Mutations in a nanobody against a bacterial SMI1/KNR4 family protein

The nanobody covered a surface of helices and loops on its target, a bacterial SMI1/KNR4 family protein, where acidic and basic side chains lay alongside aromatic patches. All structures and effects described here came from computation, and none was confirmed by experiment.

Target sequence: MKLTDLSPLTARHRHHALSFTFGDFRADPALESLQWPDDVLEQFLFDHGDNAAFVYDYGGLDLRDITWRLETIPTADFHGIPTGASDAGCIESFADNPVHWISVRPPEIGRRWEDHGTWLRPPILIDRRLLDPSDTGLQVVEGRTRVGVLLGRLREELYVASHHEAWVGHP

Starting nanobody: QVQLQESGGGLVQPGGSLRLSCAASGSNLIFDEMGWYRQAPGKQRELVAAITFVGVTFYADSVKGRFTISRDNAKNTVYLQMNSLKPEDTAVYYCTAFVEDIHAHYWGQGTQVTVSS

The predicted pose of the binder on its target:
Amino acid sequence: MKLTDLSPLTARHRHHALSFTFGDFRADPALESLQWPDDVLEQFLFDHGDNAAFVYDYGGLDLRDITWRLETIPTADFHGIPTGASDAGCIESFADNPVHWISVRPPEIGRRWEDHGTWLRPPILIDRRLLDPSDTGLQVVEGRTRVGVLLGRLREELYVASHHEAWVGHP
Amino acid sequence: QVQLQESGGGLVQPGGSLRLSCAASGSNLIFDEMGWYRQAPGKQRELVAAITFVGVTFYADSVKGRFTISRDNAKNTVYLQMNSLKPEDTAVYYCTAFVEDIHAHYWGQGTQVTVSS
Repeated sequence: MKLTDLSPLTARHRHHALSFTFGDFRADPALESLQWPDDVLEQFLFDHGDNAAFVYDYGGLDLRDITWRLETIPTADFHGIPTGASDAGCIESFADNPVHWISVRPPEIGRRWEDHGTWLRPPILIDRRLLDPSDTGLQVVEGRTRVGVLLGRLREELYVASHHEAWVGHP
Repeated sequence: QVQLQESGGGLVQPGGSLRLSCAASGSNLIFDEMGWYRQAPGKQRELVAAITFVGVTFYADSVKGRFTISRDNAKNTVYLQMNSLKPEDTAVYYCTAFVEDIHAHYWGQGTQVTVSS
């Protein structure tokens, strides 16, 4: 099952944005075989599944081959982490002004960074072998702003925790 | 509080050109993707073109080679240059924007494009 096979479901955002909720999406029988955590279903499929750039980067993934785990990732592992081709360079852009990017988000996000040195909602990463078996390491699928803010805070010597939660997709 | 405002629609003869603009106001958000959808009477809303923050573009097959999407990140504005217009391009054109990190798809009110002799 590929992301593009779900287009009848993911395209429903176009017609009923106010009436089509994550609860409606999650209940669809097309998702029955995935066994994905709700937070991954929301951030990966519900939020991005109809976006042209996301489909370009990830439309060929076999969604059933992915095993999700909530993992604790050392701060150092986010240096130089790649994104999809459609978003190349955007992490660096977000790292240039972390205070601004926090300020344009809900206030609980800023409080989390101040109190705990990390993001409120875990980003979505994948093992790059899911895209190409000869690749190595992790790639940011969702959360490029969050990773940018982390790296920008390090650069500005602001509080950053030593480890961060992330959803990691494994083959 | 994000508002998308389209402009540049109107009546044009077949073979003519129009340029649509859409400005985002009420926030300093980065829009990870901005784009244009259209809806003709009695039809479903369909993608026309999309563009990422870094400038990668996507087009519906029906408009490739005729339409060009671009954006100005400093102005939070997206543009659609529409050339070689055909009667089947007649629709309401909607601007869209998407913000990663929040469940936020934004839509403009739409602008009418009519291609008629």

Numbering ran sequentially along each chain, without an antibody scheme. Mutations were always in the nanobody, and each candidate was compared with the template, the best design up to that point.

The first candidate had phenylalanine in place of Leu29, a CDR1 residue that grazed target Val104 and Arg105. The template was predicted to remain by far the better binder. No reliable pose emerged, so the cause was unclear, and the mutation was dropped.

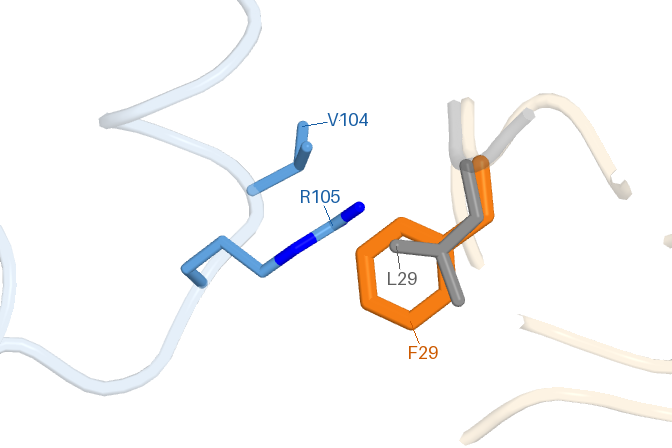
Phenylalanine in place of Leu29, overlaid on the earlier pose near target Val104 and Arg105, with the old side chain gray, the new one orange and target residues blue. Dashes in these pictures mark polar contacts in a single prediction; some don't hold up in repeat predictions, and the text doesn't count them.

Next came tyrosine in place of Glu33 in CDR1. The glutamate lay against target Asn51 and hydrogen bonded to the backbone of Ala52 and Ala53. With tyrosine, the modelled complex was much less stable and had no dependable pose. Losing those bonds may have contributed. The template stayed.

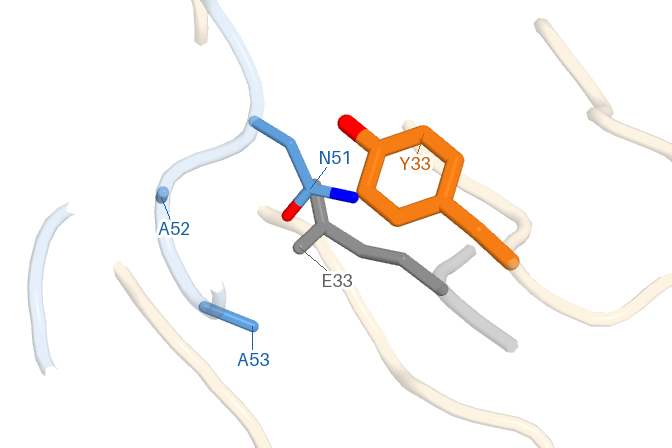
Tyrosine in place of Glu33, near target Asn51, Ala52 and Ala53.

Both mutations were then combined with phenylalanine in place of Val56, a CDR2 residue resting on target Ser86. This candidate was predicted to engage the target more tightly, and it became the template. Phe29 lay against target Val104 and Arg105, Tyr33 kept Asn51 but lost the backbone bonds, and Phe56 spread across target Tyr56, Ala85 and Ser86. Nanobody Tyr37 gained hydrogen bonds to target Asp50 and nanobody Arg45 met target Arg14, while nanobody Phe98 left Asn51. Broader packing at position 56 plausibly helped, but that mutation was never tested alone.

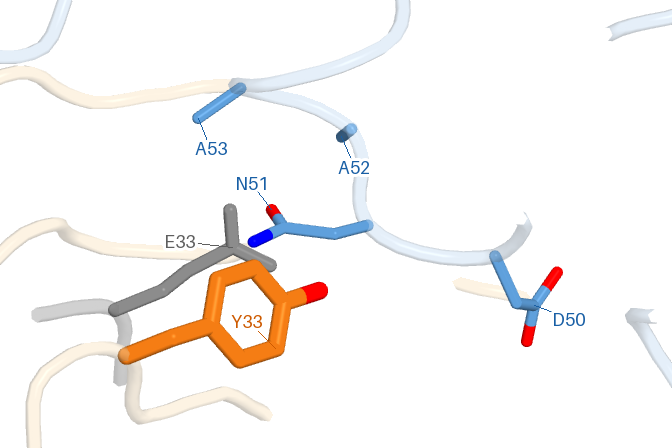
Tyrosine in place of Glu33, near target Asp50, Asn51, Ala52 and Ala53.

Tyrosine was introduced in place of Phe58, which sat in CDR2 against target Ala52, Ala53, Tyr56 and Ser86. Predicted binding declined sharply, and the template was kept. The model could not place the nanobody with confidence. Perhaps this largely nonpolar patch had neither room nor a partner for the added hydroxyl.

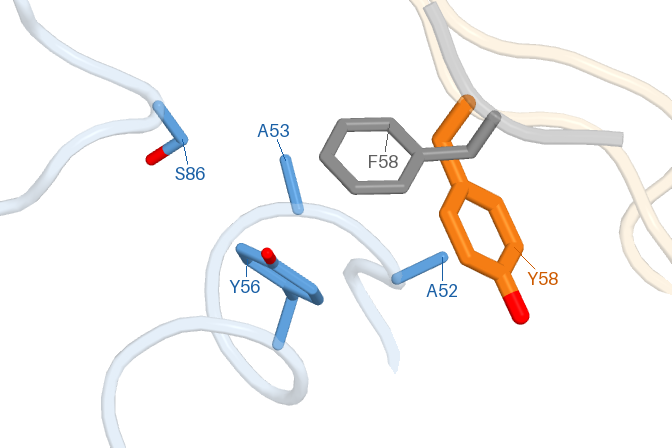
Tyrosine in place of Phe58, near target Ala52, Ala53, Tyr56 and Ser86.

Methionine in place of Phe58 was examined at the same patch. Computed binding was enhanced, and the mutation was carried forward. Met58 kept target Ala52, Ala53 and Tyr56 while releasing Ser86. In CDR3, Glu100 lost its bonds to target Gly143 and Arg144, and Ile102 left target Pro106. The gain therefore did not come from added contacts; a flexible, nonpolar chain may simply have fitted better than a rigid ring.

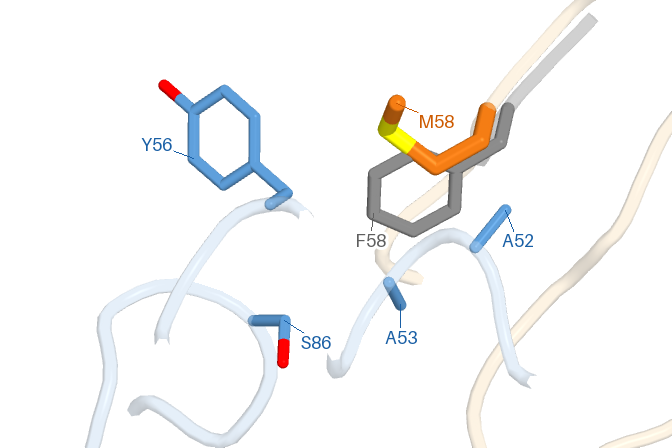
Methionine in place of Phe58, near target Ala52, Ala53, Tyr56 and Ser86.

Another candidate restored leucine in place of Phe29, which by then rested on target Pro106. Predicted affinity decreased greatly, so phenylalanine stayed. Leu29 only brushed target Val104 and Arg105, suggesting that the ring supplied useful packing in this template.

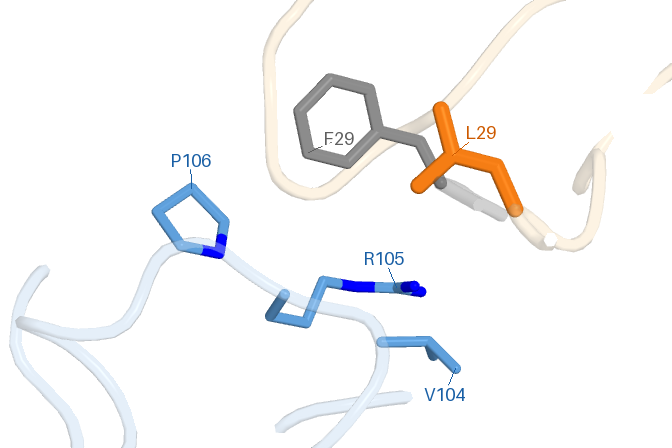
Leucine in place of Phe29, near target Val104, Arg105 and Pro106.

Valine was tried in place of Phe53, a CDR2 residue packed against target Phe94 and Trp101. The template was expected to be much the better binder and was retained. The candidate had no convincing pose, probably because the short valine could not reach across this aromatic patch.

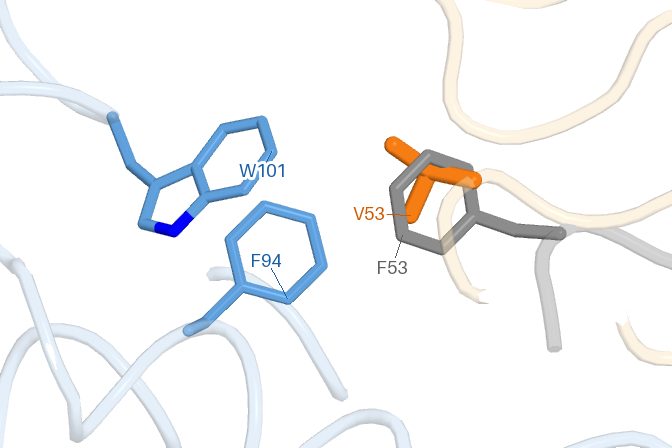
Valine in place of Phe53, near target Phe94 and Trp101.

Isolated on the same template was isoleucine in place of Tyr33, whose ring lay on target Asn51. The modelled complex was far less stable, and the mutation was discarded. With no trustworthy pose, one could only infer that a branched, nonpolar side chain suited this polar site poorly.

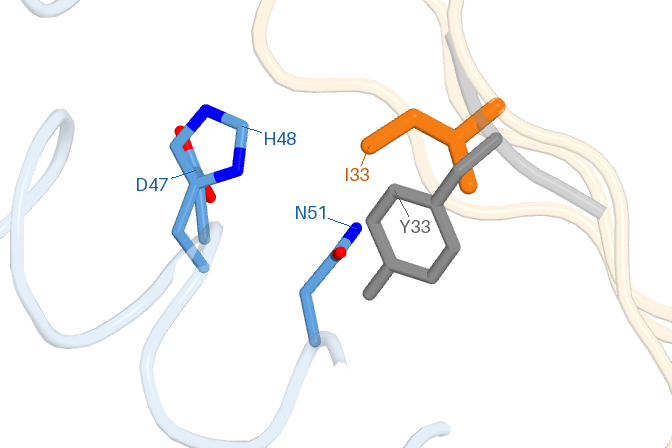
Isoleucine in place of Tyr33, near target Asp47, His48 and Asn51.

The following candidate carried arginine in place of Ile30, a CDR1 residue nestled against target Phe94, Trp101 and Val104. It was predicted to engage the target far less tightly and was set aside. Its pose was uncertain. A positive charge was probably costly on this hydrophobic patch, especially with target Arg105 nearby.

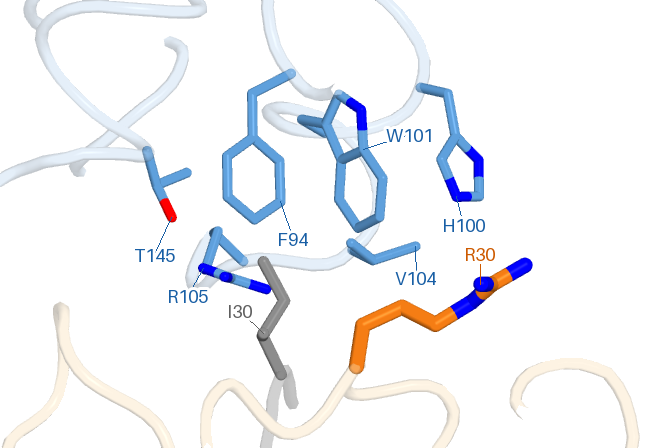
Arginine in place of Ile30, near target Phe94, His100, Trp101, Val104, Arg105 and Thr145.

Arginine was also introduced in place of His103 in CDR3. The histidine touched target Glu42 and Phe46 and hydrogen bonded to Asp47 and Arg121. Predicted binding fell steeply, and the template stood. Arg103 formed a salt bridge with Glu42, but lost Phe46 and both hydrogen-bond partners, and brought its charge close to Arg121. Elsewhere, contacts shifted: nanobody Glu100 traded its salt bridge with target Arg146 for a bond to the Gly143 backbone, and nanobody His105 lost its bond to target His13. Repulsion and lost bonds apparently outweighed the new ion pair.

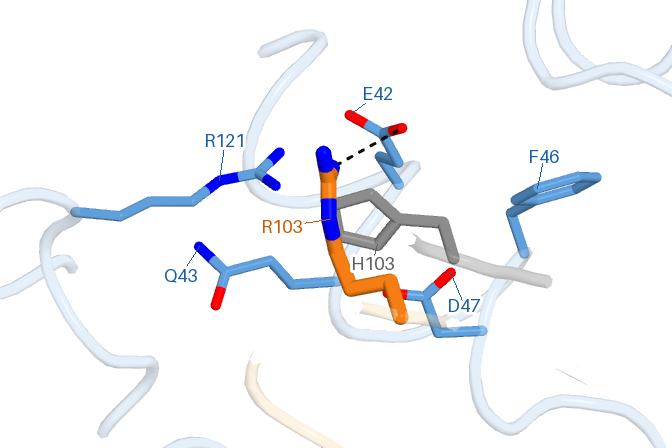
Arginine in place of His103, near target Glu42, Gln43, Phe46, Asp47 and Arg121.

That arginine was next examined together with phenylalanine in place of both Tyr33, on target Asn51, and Asp101, a CDR3 residue that touched target Pro106 and formed a salt bridge with Arg105. Computed binding was greatly diminished, and none of the mutations was kept. No credible pose remained. Removing the salt bridge could have hurt, but Arg103 had already been damaging alone.

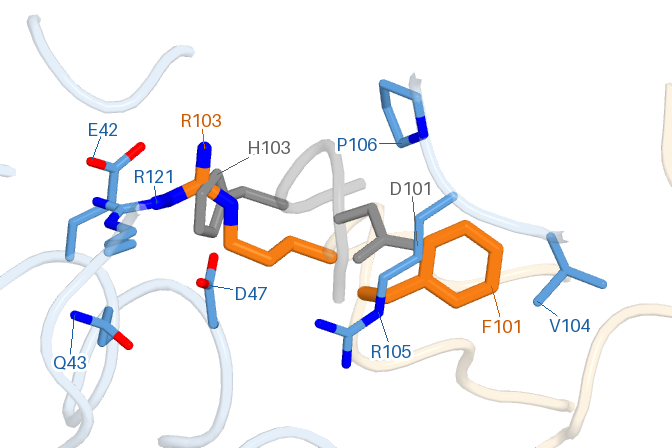
Arginine in place of His103 and phenylalanine in place of Asp101, near target Glu42, Asp47, Arg105 and Arg121.

One candidate combined isoleucine in place of Phe29 and of Tyr33 with leucine in place of Met58. The old residues touched target Pro106, Asn51 and the Ala52, Ala53 and Tyr56 patch, respectively. Predicted affinity dropped heavily, leaving the template unchanged. The pose was unresolved, and since Ile33 had fared badly alone, little could be concluded about the other mutations.

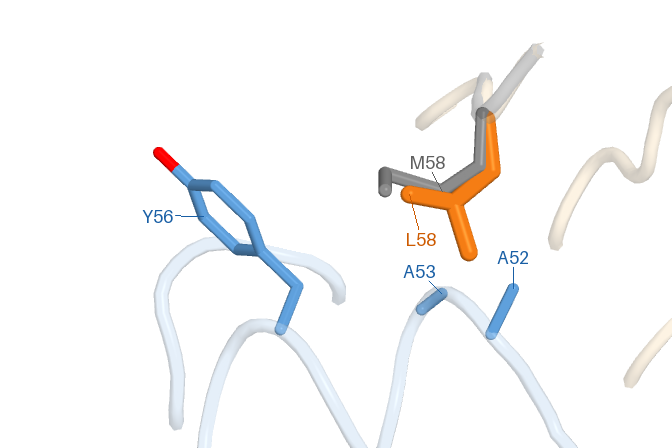
Leucine in place of Met58, overlaid on the earlier pose near target Ala52, Ala53 and Tyr56.

Leucine was then put in place of Ile102, a CDR3 residue that no longer had a consistent contact with the target. The candidate was predicted to outperform the template and replaced it. Leu102 made no lasting contact either, so the contacts did not explain the gain; an effect on loop shape was possible.

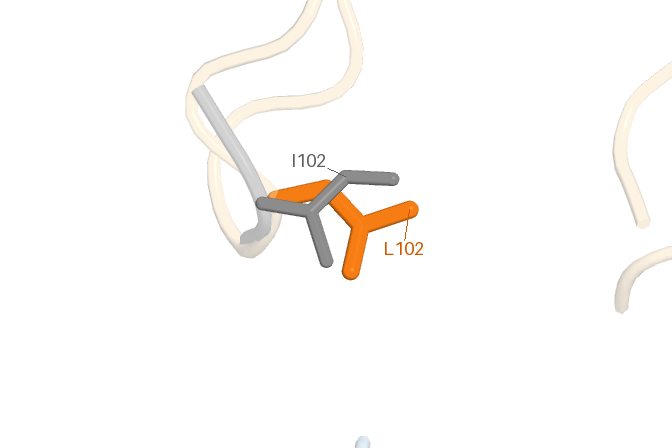
Leucine in place of Ile102, with no target residue close enough to draw.

A further candidate had lysine in place of Phe53 and of Tyr106, with isoleucine in place of Glu100. Phe53 covered target Phe94 and Trp101, and Tyr106 in CDR3 lay on target Leu18. Glu100, though near target Glu142, hydrogen bonded to Thr145 and paired with Arg146. The modelled complex was much less stable, and the template was kept. No firm pose was found. Charges on hydrophobic sites and a lost salt bridge were all plausible causes and could not be separated.

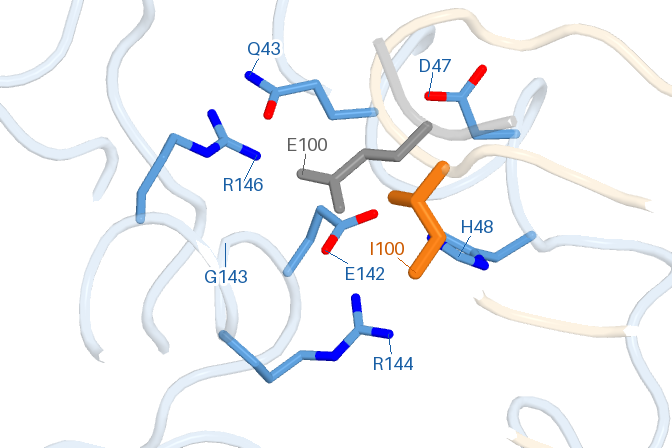
Isoleucine in place of Glu100, overlaid on the earlier pose near target Glu142, Gly143, Arg144 and Arg146.

Leucine in place of Phe29 was revisited, now that the ring had no persistent target contact. The candidate was predicted to bind about as tightly as the template, which was retained. Leu29 just grazed target Val104. The contrast with the earlier reversal suggested that the ring mattered only when it reached the target.

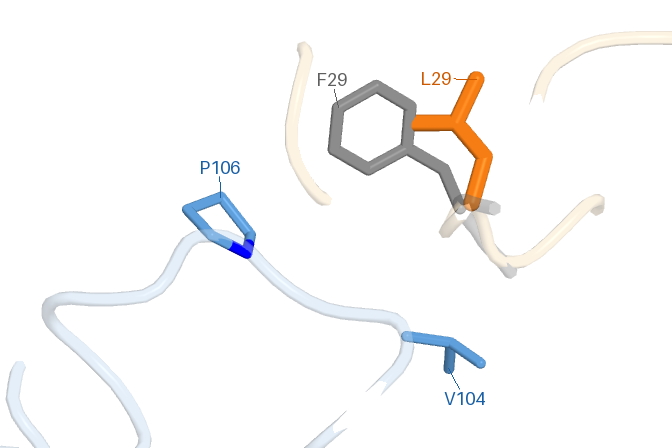
Leucine in place of Phe29, near target Val104 and Pro106.

The best design carried Phe29, Tyr33, Phe56, Met58 and Leu102. It had a confidently modelled interface and was predicted to bind far better than the starting nanobody.

Final nanobody: QVQLQESGGGLVQPGGSLRLSCAASGSNFIFDYMGWYRQAPGKQRELVAAITFVGFTMYADSVKGRFTISRDNAKNTVYLQMNSLKPEDTAVYYCTAFVEDLHAHYWGQGTQVTVSS

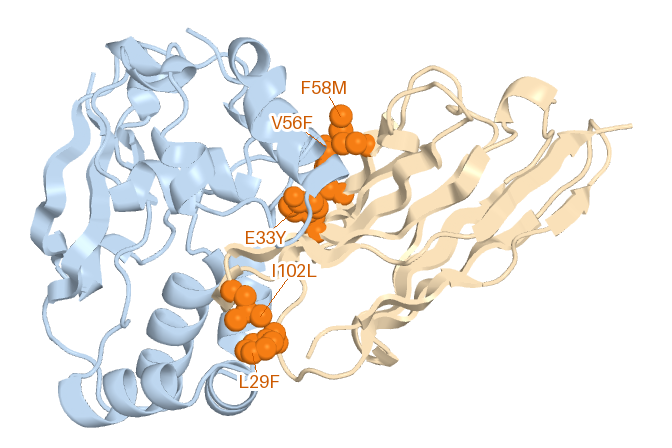
The final complex, with the target pale blue, the nanobody pale orange and side chains that differ from the start as orange spheres.

Overall, the predictions favored hydrophobic cover on two target patches: nanobody Ile30 and aromatic Phe53 over Phe94 and Trp101, and nanobody Phe56 and flexible Met58 around Ala53 and Tyr56. Tyr33 suited target Asn51, but entered only alongside other mutations. Phenylalanine at 29 depended on context, and leucine at 102 helped without a steady contact.

In the polar region, the predictions favored His103 bonded to target Asp47 and Arg121. The best design also retained nanobody Asp32, Glu100 and Asp101 opposite target Arg144, Arg146 and Arg105, respectively, and framework Tyr37, Arg45 and Trp107 around target Arg14, though none of these was tested alone. The predictions argued against arginine at nanobody positions 30 or 103, a small side chain at 53, isoleucine at 33 and tyrosine at 58.